# A Minibinder on a Brachybacterium Methyltransferase Domain

## The starting interface

The starting design was a 66-residue helical minibinder set against a methyltransferase domain-containing protein from Brachybacterium.

Starting design: MTKEEKIKDFIETYKNAIKVYKKSGIDIPEEVDEDLDFEEIVKIVKSGSDPLSKFMYQFYKRQIKD

Target: MTEWHERYRHNPRPFGEEPTPFLREVMADPAAHRLPSGSLRILCPGDGYGRNGLWLARQGHCVVGFDVVDTAVTDAQAAALADDLAYAAVVADAARIPFPLPFPGPFDLVALIWLRLPTLEDRRACAAECARLLRPGGVVIIVSGQRVTTPAEEQELWSSQVDWADHSTDEEVRLLGRTGPGA

Predicted complex (target, then binder):
């Protein structure tokens, strides 16, 4: 039983059921943020009980969401079934993204929202895998707390060839990154 | 993109999802056959009530079906 399993058991839905505000804002006008129209292929590492990923699927997107907490993943899967959503809920570690995925990519969007990994090495590994899974010109959205990390620190986890737009507030890191042509 | 590419993508997605769902301990259809063609997979996932079939049919409708 990991620390994350214990946290979920004590507080199963710590962020409620609404998507993170910045994600909602970006998805309300995809063209303004270089996202294609229509149904997107989206990866949501560390999505827990699916607060963001299920919302994305309700918007008509196809989502792979994963977390290390199996009971949270089970809850996400149950919600996806109840609403007939294209959301694949997987138990997995974002530092060691499983191969294969339900749809291995290319992904249009990767959502790294309040993802907490214990070491810098794990965080770099996650960023590297997400970069590989994004299509050329695909977008990463990063949301974190300014008390946890800075916009510069988040950007430095990615190798190169990312065009960053910084929408951060005093309290919240909010980054959009567009990957360059092929790796 | 093309119809042929979508068909190939759908079949590959089905095979990958089977592996992922097995590894995760999630129920999958008992009669999964690696030799199924596109039309056979669509028929299976359209009528299935298991998590894999439900995901695959929704993916089909959004990404594959014209």
């Amino acid at each position: 039983m990991t620390e994350w399993h214990e946290r979920y058991r004590h507080n199963p839905r710590p962020f409620g059921e609404e998507p993170t505000p910045f994600l909602r804002e970006v998805m309300a006008d995809p063209a303004a943020h270089r996202l294609p129209s229509g149904s997107l292929r989206i990866l949501c590492p560390g999505d827990g009980y699916g607060r963001n990923g299920l919302w994305l699927a309700r918007q008509g997107h196809c989502v792979v969401g994963f977390d290390v907490v199996d009971t949270a993943v089970t809850d996400a899967q149950a919600a996806a079934l109840a609403d007939d959503l294209a959301y694949a809920a997987v138990v997995a570690d974002a530092a060691r993204i499983p191969f294969p995925l339900p749809f291995p990519g290319p992904f249009d969007l990767v959502a790294l929202i309040w993802l907490r990994l214990p070491t810098l090495e794990d965080r770099r590994a996650c960023a590297a895998e997400c970069a590989r899974l994004l299509r050329p010109g695909g977008v990463v959205i990063i949301v974190s707390g300014q008390r946890v990390t800075t916009p510069a620190e988040e950007q430095e986890l990615w190798s190169s060839q990312v065009d960053w737009a910084d929408h951060s507030t005093d309290e919240e890191v909010r980054l959009l990154g567009r990957t360059g042509p092929g790796a | 993109m093309t119809k042929e590419e979508k068909i190939k993508d759908f079949i590959e997605t089905y095979k990958n999802a089977i592996k992922v769902y097995k590894k995760s301990g999630i129920d999958i259809p008992e009669e999964v056959d690696e030799d199924l063609d596109f039309e056979e997979i669509v028929k299976i996932v359209k009528s299935g009530s298991d998590p894999l079939s439900k995901f695959m049919y929704q993916f089909y409708k959004r990404q594959i079906k014209d």

All structures and binding effects described here were predicted by computation, with no experimental measurement.

Two binder helices made the contact. On helix 1, Thr13, Asn16, Ala17, Lys19 and Val20 lay along a proline-rich target loop, Pro100 to Phe103. Val20 also reached target Val90, and binder Asp9 formed a salt bridge with target Arg41.

Helix 3 began with Pro51 and Lys54 against the target helix bearing Gln77 and Leu81, with Lys54 also pairing with target Asp84. Binder Phe55 and Phe59 covered a largely nonpolar patch that included target Cys62, Ala86, Ala88 and Phe103, flanked by binder Gln58 and Arg62. At the far end, binder Gln63 hydrogen-bonded to target Ser39 and Arg41.

Each round made one mutation in the working design, the best design up to that point, and was compared with it.

## The proline-rich loop and the Ser39 edge

Round 1 tried N16D, and predicted binding was sharply reduced. Binder Asn16 had rested against target Pro100 and Pro102, whereas the aspartate variant could not be placed reliably on the target. The two side chains have nearly the same shape, but aspartate carries a charge and lacks the amide's hydrogen-bond donor. A carboxylate was probably costly to hold against nonpolar proline rings.

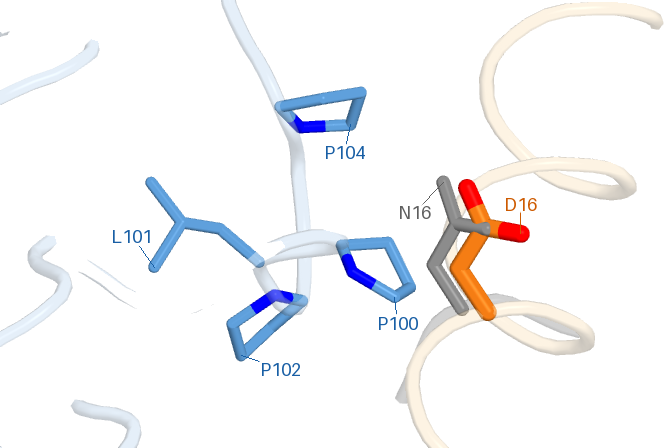
N16D, laid onto the earlier design's pose beside target Pro100, Leu101, Pro102 and Pro104, with the old side chain in gray, the new one in orange and target residues in blue. Only one of the repeated predictions is pictured each time, with dashes for its possible hydrogen bonds; a bond that most other predictions lack is treated as absent in the text.

In round 2, Q63Y came out behind in the prediction. Binder Gln63 had bonded to both the backbone and side chain of target Ser39 and to Arg41, while touching Cys62. Tyrosine merely leaned on Ser39. Binder Phe55 gained contact with target Cys62 and Val64, but binder Gln58 lost target Asp84 and Leu85. The ring apparently could not replace an amide able to donate and accept hydrogen bonds through separate atoms.

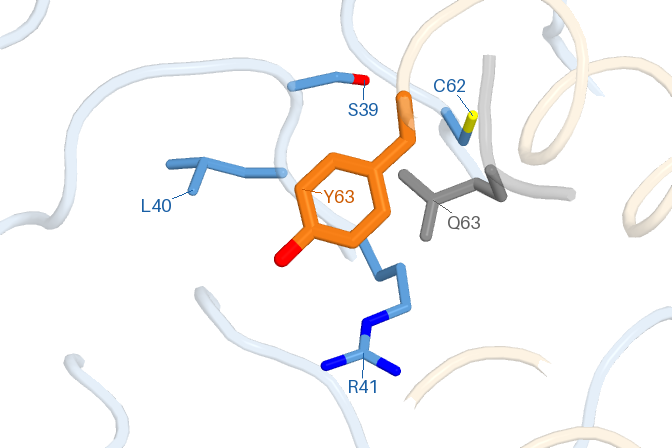
Q63Y beside target Ser39, Leu40, Arg41 and Cys62.

Round 3, T13F, left predicted binding essentially unchanged. Threonine had touched target Phe103, and phenylalanine reached Pro102 as well. Binder Asn16 gained hydrogen bonds to the loop's backbone, but it and binder Lys19 lost target Pro100, and binder Phe55 lost target Phe103. The larger side chain seemed to redistribute contacts without a net gain, so Thr13 stayed.

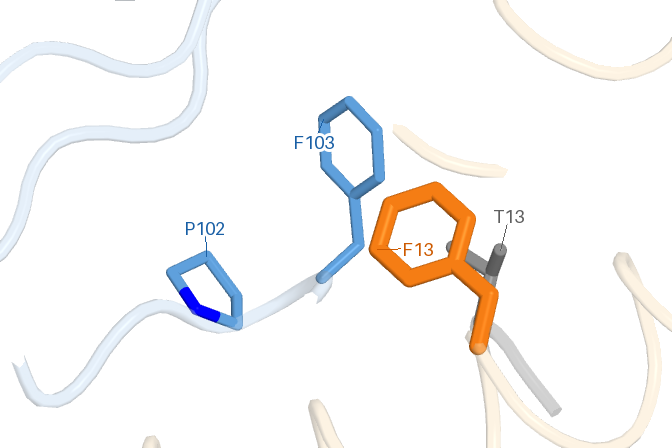
T13F with target Pro102 and Phe103.

With Q63W in round 4, the modelled interface deteriorated severely. Where glutamine had made defined hydrogen bonds to target Ser39 and Arg41, the tryptophan variant had no dependable binding arrangement. Taken with the tyrosine result, this suggested that bulky aromatic rings were a poor match for this polar edge.

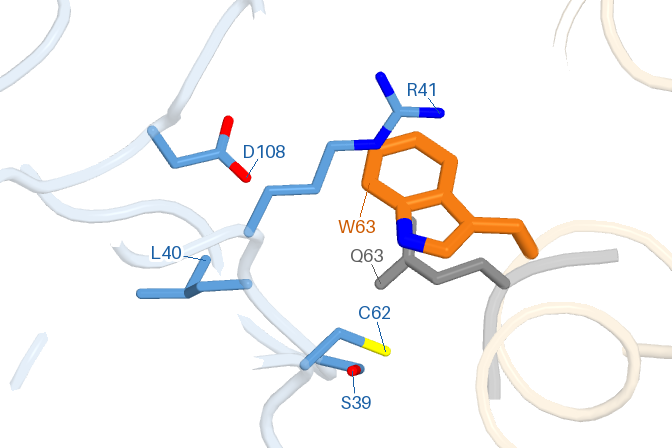
Q63W near target Ser39, Leu40, Arg41, Cys62 and Asp108.

## Helix 1 and the binder's loop positions

Round 5 introduced D33T, which made no appreciable difference to predicted binding. Neither aspartate nor threonine at this binder loop position kept in contact with the target, so removing the charge presumably changed little at the interface. The starting sequence remained the working design.

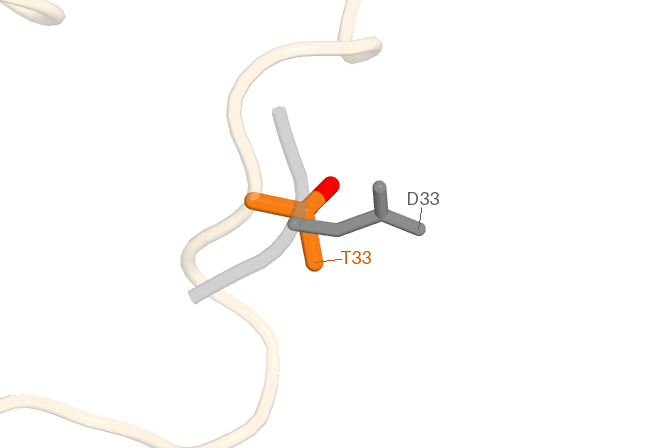
D33T, with no target residue close enough to be drawn.

A17M, in round 6, was predicted to stabilize the complex and was carried forward. Both alanine and methionine lay against target Pro102. Nearby, binder Asn16 gained a hydrogen bond to the backbone of target Leu101, while it and binder Lys19 lost target Pro100. Methionine's long, flexible, nonpolar side chain may have filled the space beside the proline more completely than a methyl group could. It gained no new partner, however, so the contacts alone did not establish the reason.

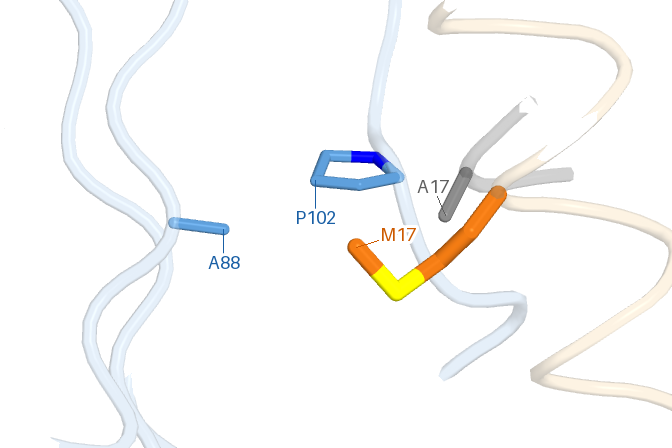
A17M with target Ala88 and Pro102.

Round 7 added D9E to the Met17 design, and predicted binding was reduced. Glutamate preserved the salt bridge to target Arg41 and also touched Pro104, while binder Val20 lost target Pro102. Keeping the charge was therefore not enough. The extra methylene may have made the ion pair less well positioned or more costly to hold still, though the contacts showed no clear defect.

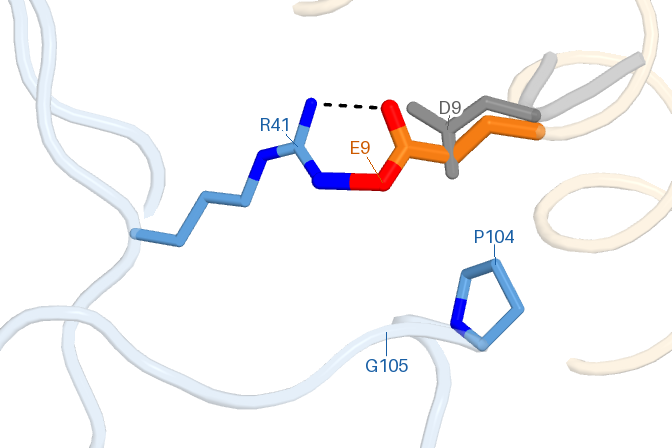
D9E beside target Arg41, Pro104 and Gly105.

In round 8, I26Q improved the modelled interface and joined A17M in the working design. Ile26, in a binder loop, had only grazed target Ala89 and Val90. Glutamine formed hydrogen bonds to the backbone of target Ala89 and Val91 and also packed against Val91.

Although these target strand residues have nonpolar side chains, their backbone offers polar groups that an amide can pair with and isoleucine cannot. That pairing probably outweighed two losses elsewhere: the bond from binder Asn16 to target Leu101, and the contact of binder Arg62 with target Gly60.

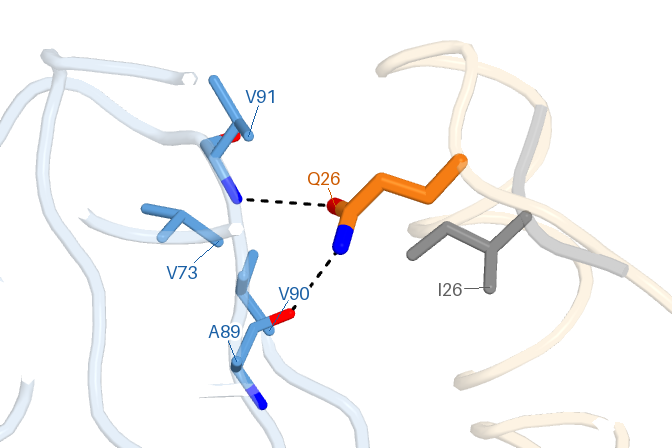
I26Q with target Val73, Ala89, Val90 and Val91.

## Along helix 3

Round 9 reversed a charge with K54E and came out far behind in the prediction. In the working design, binder Lys54 lay against target Leu81. Glutamate held no lasting contact, the binder shifted, and its Gln63 lost the hydrogen bond to target Arg41. Repulsion from target Asp84 was a plausible cause: the lysine had paired with it in the starting design, although that salt bridge was absent from the working design by this round.

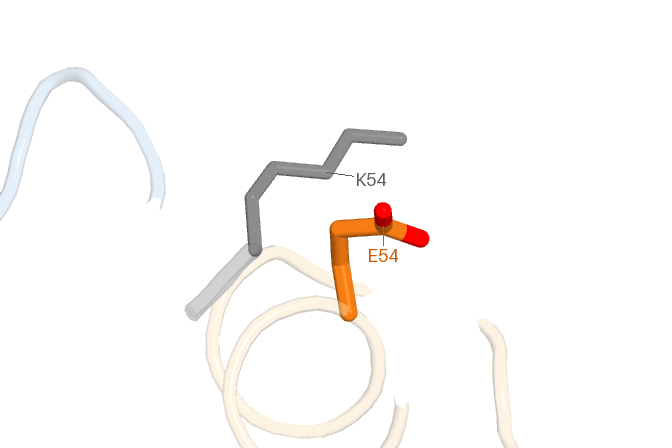
K54E, with the old binder laid onto the new pose and no target residue near enough to be drawn.

Predicted binding stayed about level after R62T in round 10. Binder Arg62 had packed against target Cys62 and Ala86, whereas the shorter threonine only brushed Ser39 and Cys62. Helix 1 gained contacts with target Pro100, Pro102 and Pro104, while binder Val20 and Gln58 lost some of theirs. The arginine's packing thus appeared dispensable, or at least open to compensation. With nothing gained, Arg62 was retained.

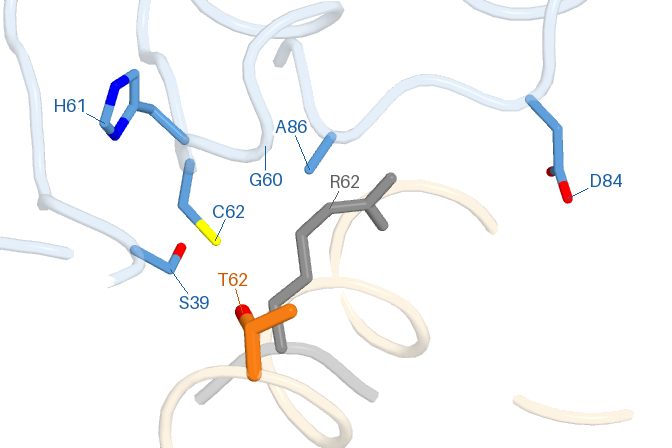
R62T among target Ser39, Gly60, His61, Cys62, Asp84 and Ala86.

Round 11 tried R62P, which was predicted to destabilize the complex greatly. Proline kept none of the arginine's contacts, and the binder moved on the target, losing among other things the salt bridge from its Asp9 to target Arg41. Because threonine had been tolerated, loss of the arginine was an unlikely explanation by itself. Proline lacks the backbone NH used in helical hydrogen bonding and probably distorted the end of helix 3.

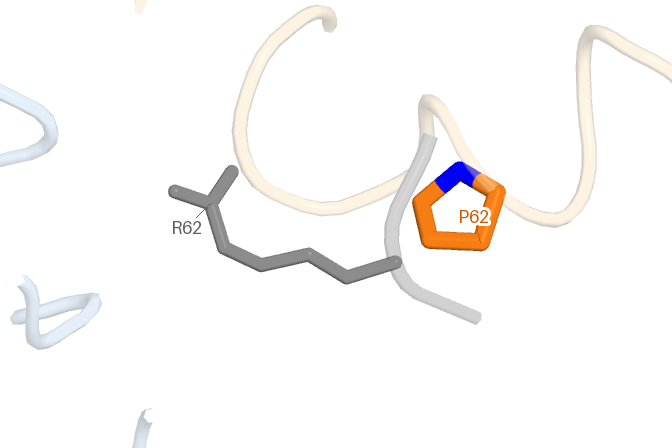
R62P, with the old binder superimposed on the new pose and no target residue within drawing distance.

Q58R reduced predicted binding in round 12. Binder Gln58 had lain along the target loop of Asp84, Leu85 and Ala86. Arginine kept the Ala86 contact and hydrogen-bonded to the Asp84 backbone, but gave up the other packing and formed no salt bridge. Binder Arg62 also gained a bond to the backbone of target Gly60. Glutamine's fit along the loop may have been worth more than these new hydrogen bonds.

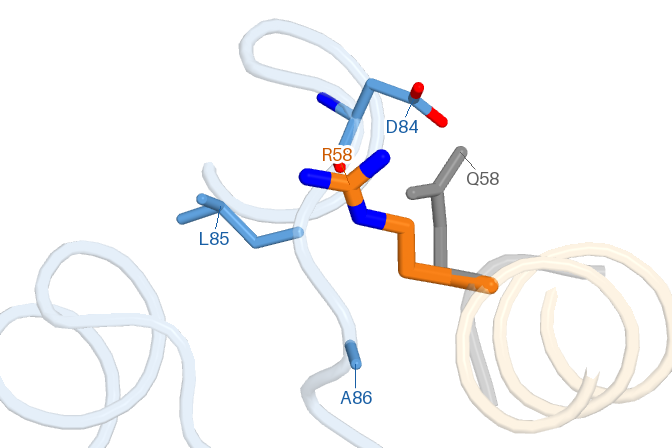
Q58R against target Asp84, Leu85 and Ala86.

## The first turns of helix 1

Round 13 made D9Q, and the modelled interface deteriorated. The salt bridge with target Arg41 disappeared, and the binder adopted a different placement in which its Gln9 hydrogen-bonded to target Thr74. A neutral amide cannot form an ion pair, and the relocation suggested that this pair had helped set the binder's position.

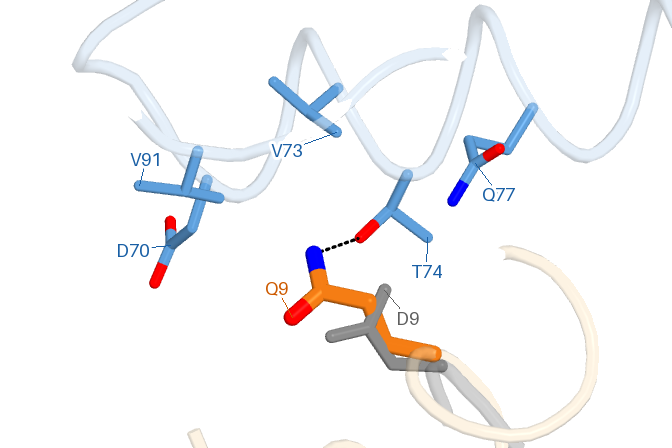
D9Q, with the old binder laid onto the new pose, near target Asp70, Val73, Thr74, Gln77 and Val91.

In round 14, E12L came out roughly even in the prediction and was not kept. Although position 12 lay on helix 1, neither glutamate nor leucine engaged the target consistently. The added nonpolar surface presumably had nothing to bury itself against.

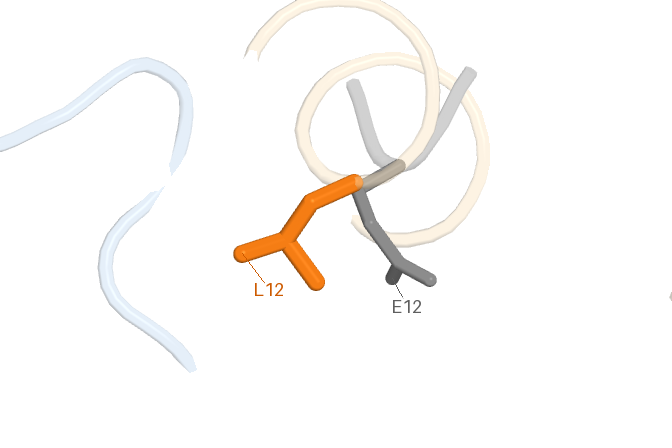
E12L, with no target residue lying close enough to be shown.

## The target strand around Val90

Round 15 tested Q26E, and predicted binding fell steeply. Binder Gln26 had bonded to the backbone of target Ala89 and Val91, but glutamate maintained no contact at all. It has glutamine's reach, yet cannot donate a hydrogen bond to a backbone carbonyl, and its charge is costly to remove from water. Together with the isoleucine comparison, this pointed to the neutral amide as the useful feature.

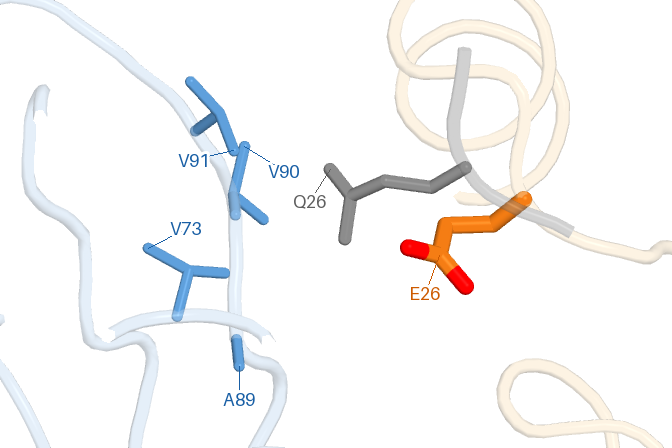
Q26E near target Val73, Ala89, Val90 and Val91.

Y21A, in round 16, was predicted to be strongly destabilizing for the complex. Tyr21, on binder helix 1, had made only glancing contact with target Gln77, Ala88, Ala89 and Val90, and alanine made none that persisted. New polar contacts appeared along helix 3, but binder Val20 lost target Val90, and binder Gln26 lost its bond to target Val91. The ring may have filled space and supported these neighbors against the strand, a role that its own light contacts understated.

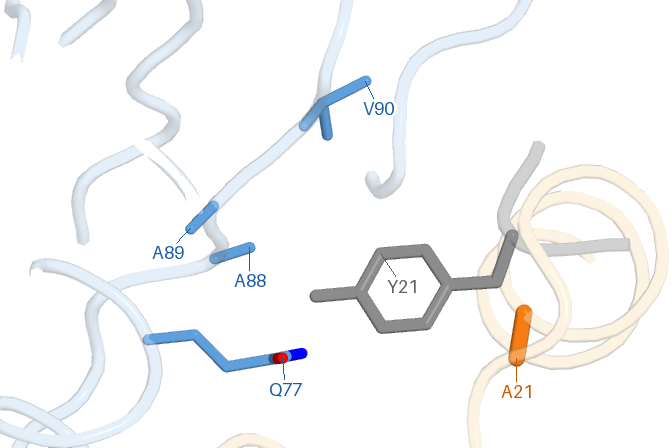
Y21A with target Gln77, Ala88, Ala89 and Val90.

## The partners of target Arg41

With Q63S in round 17, the design came out behind in the prediction. Serine did not sustain glutamine's contacts with target Ser39, Arg41 or Cys62. Though polar, it was probably too short to span the gap. A small hydroxyl side chain and the large aromatics had now all fallen behind glutamine, suggesting that both reach and hydrogen-bond geometry mattered.

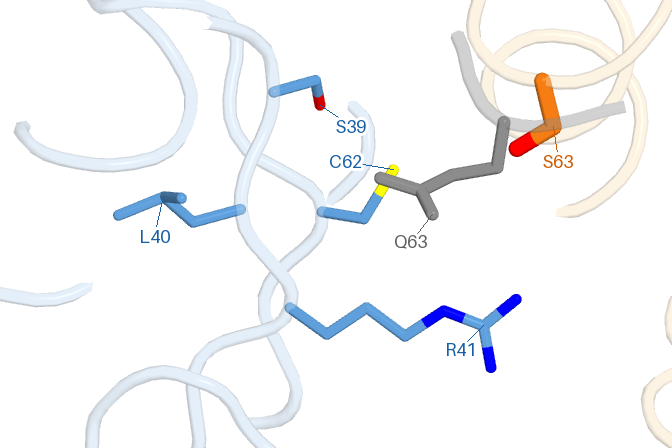
Q63S beside target Ser39, Leu40, Arg41 and Cys62.

Round 18 introduced D9S, and predicted binding was reduced. The ion pair with target Arg41 was lost, and the binder settled differently, with its Ser9 hydrogen-bonded to target Gln77. Both neutral replacements had relocated the binder, whereas glutamate had preserved the bridge, supporting the inference that a negative charge here helped orient it.

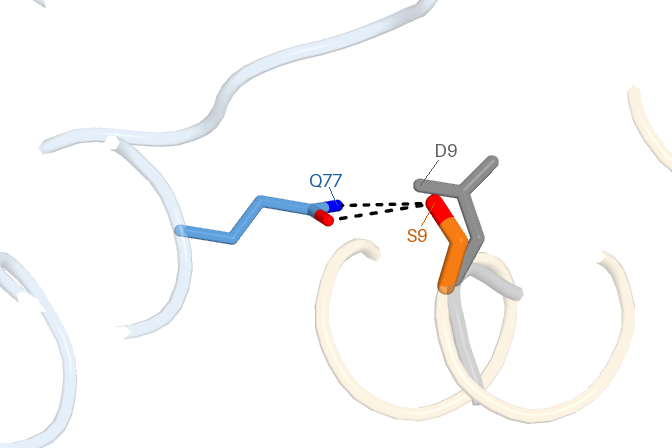
D9S near target Gln77, with the old binder laid onto the new pose.

## The interface as a whole

The best design overall was A17M/I26Q, which came out far ahead of the starting design in the prediction and had a confidently modelled interface.

Final design: MTKEEKIKDFIETYKNMIKVYKKSGQDIPEEVDEDLDFEEIVKIVKSGSDPLSKFMYQFYKRQIKD

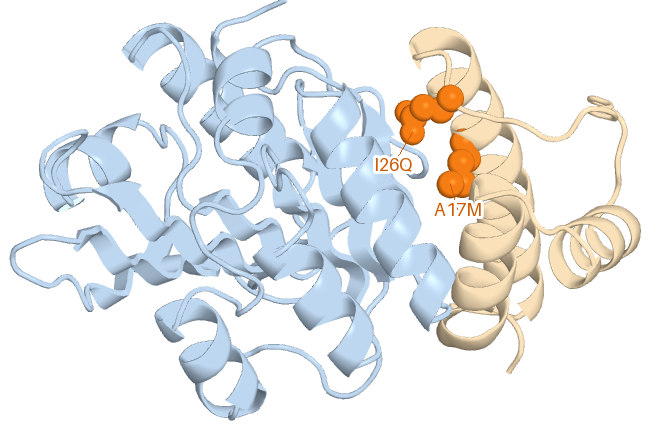
The whole final complex, with the target in pale blue, the binder in pale orange and the A17M/I26Q side chains as orange spheres.

The predictions favored a nonpolar center surrounded by precisely placed polar groups. Binder Phe55 and Phe59 covered the central patch, though neither was mutated to test its contribution. Along the target's proline-rich loop, the favored binder residues were methionine over alanine at 17 and neutral asparagine over aspartate at 16. Beside the target strand, tyrosine was strongly preferred to alanine at binder position 21.

Around that center, the predictions favored a short acidic side chain at binder position 9 for target Arg41, glutamine at 26 for the backbone of target Ala89 and Val91, and glutamine at 63 for target Ser39 and Arg41. Binder Lys54 and Gln58 suited the region around target Leu81 and Asp84. Binder positions 12, 13, 33 and 62 each tolerated a substitution without benefit.

The changes to avoid in the binder, as far as the predictions went, were a negative charge at 16, 26 or 54, proline at 62, arginine at 58, removal of the ring at 21, a longer or neutral side chain at 9, and an aromatic or much shorter one at 63.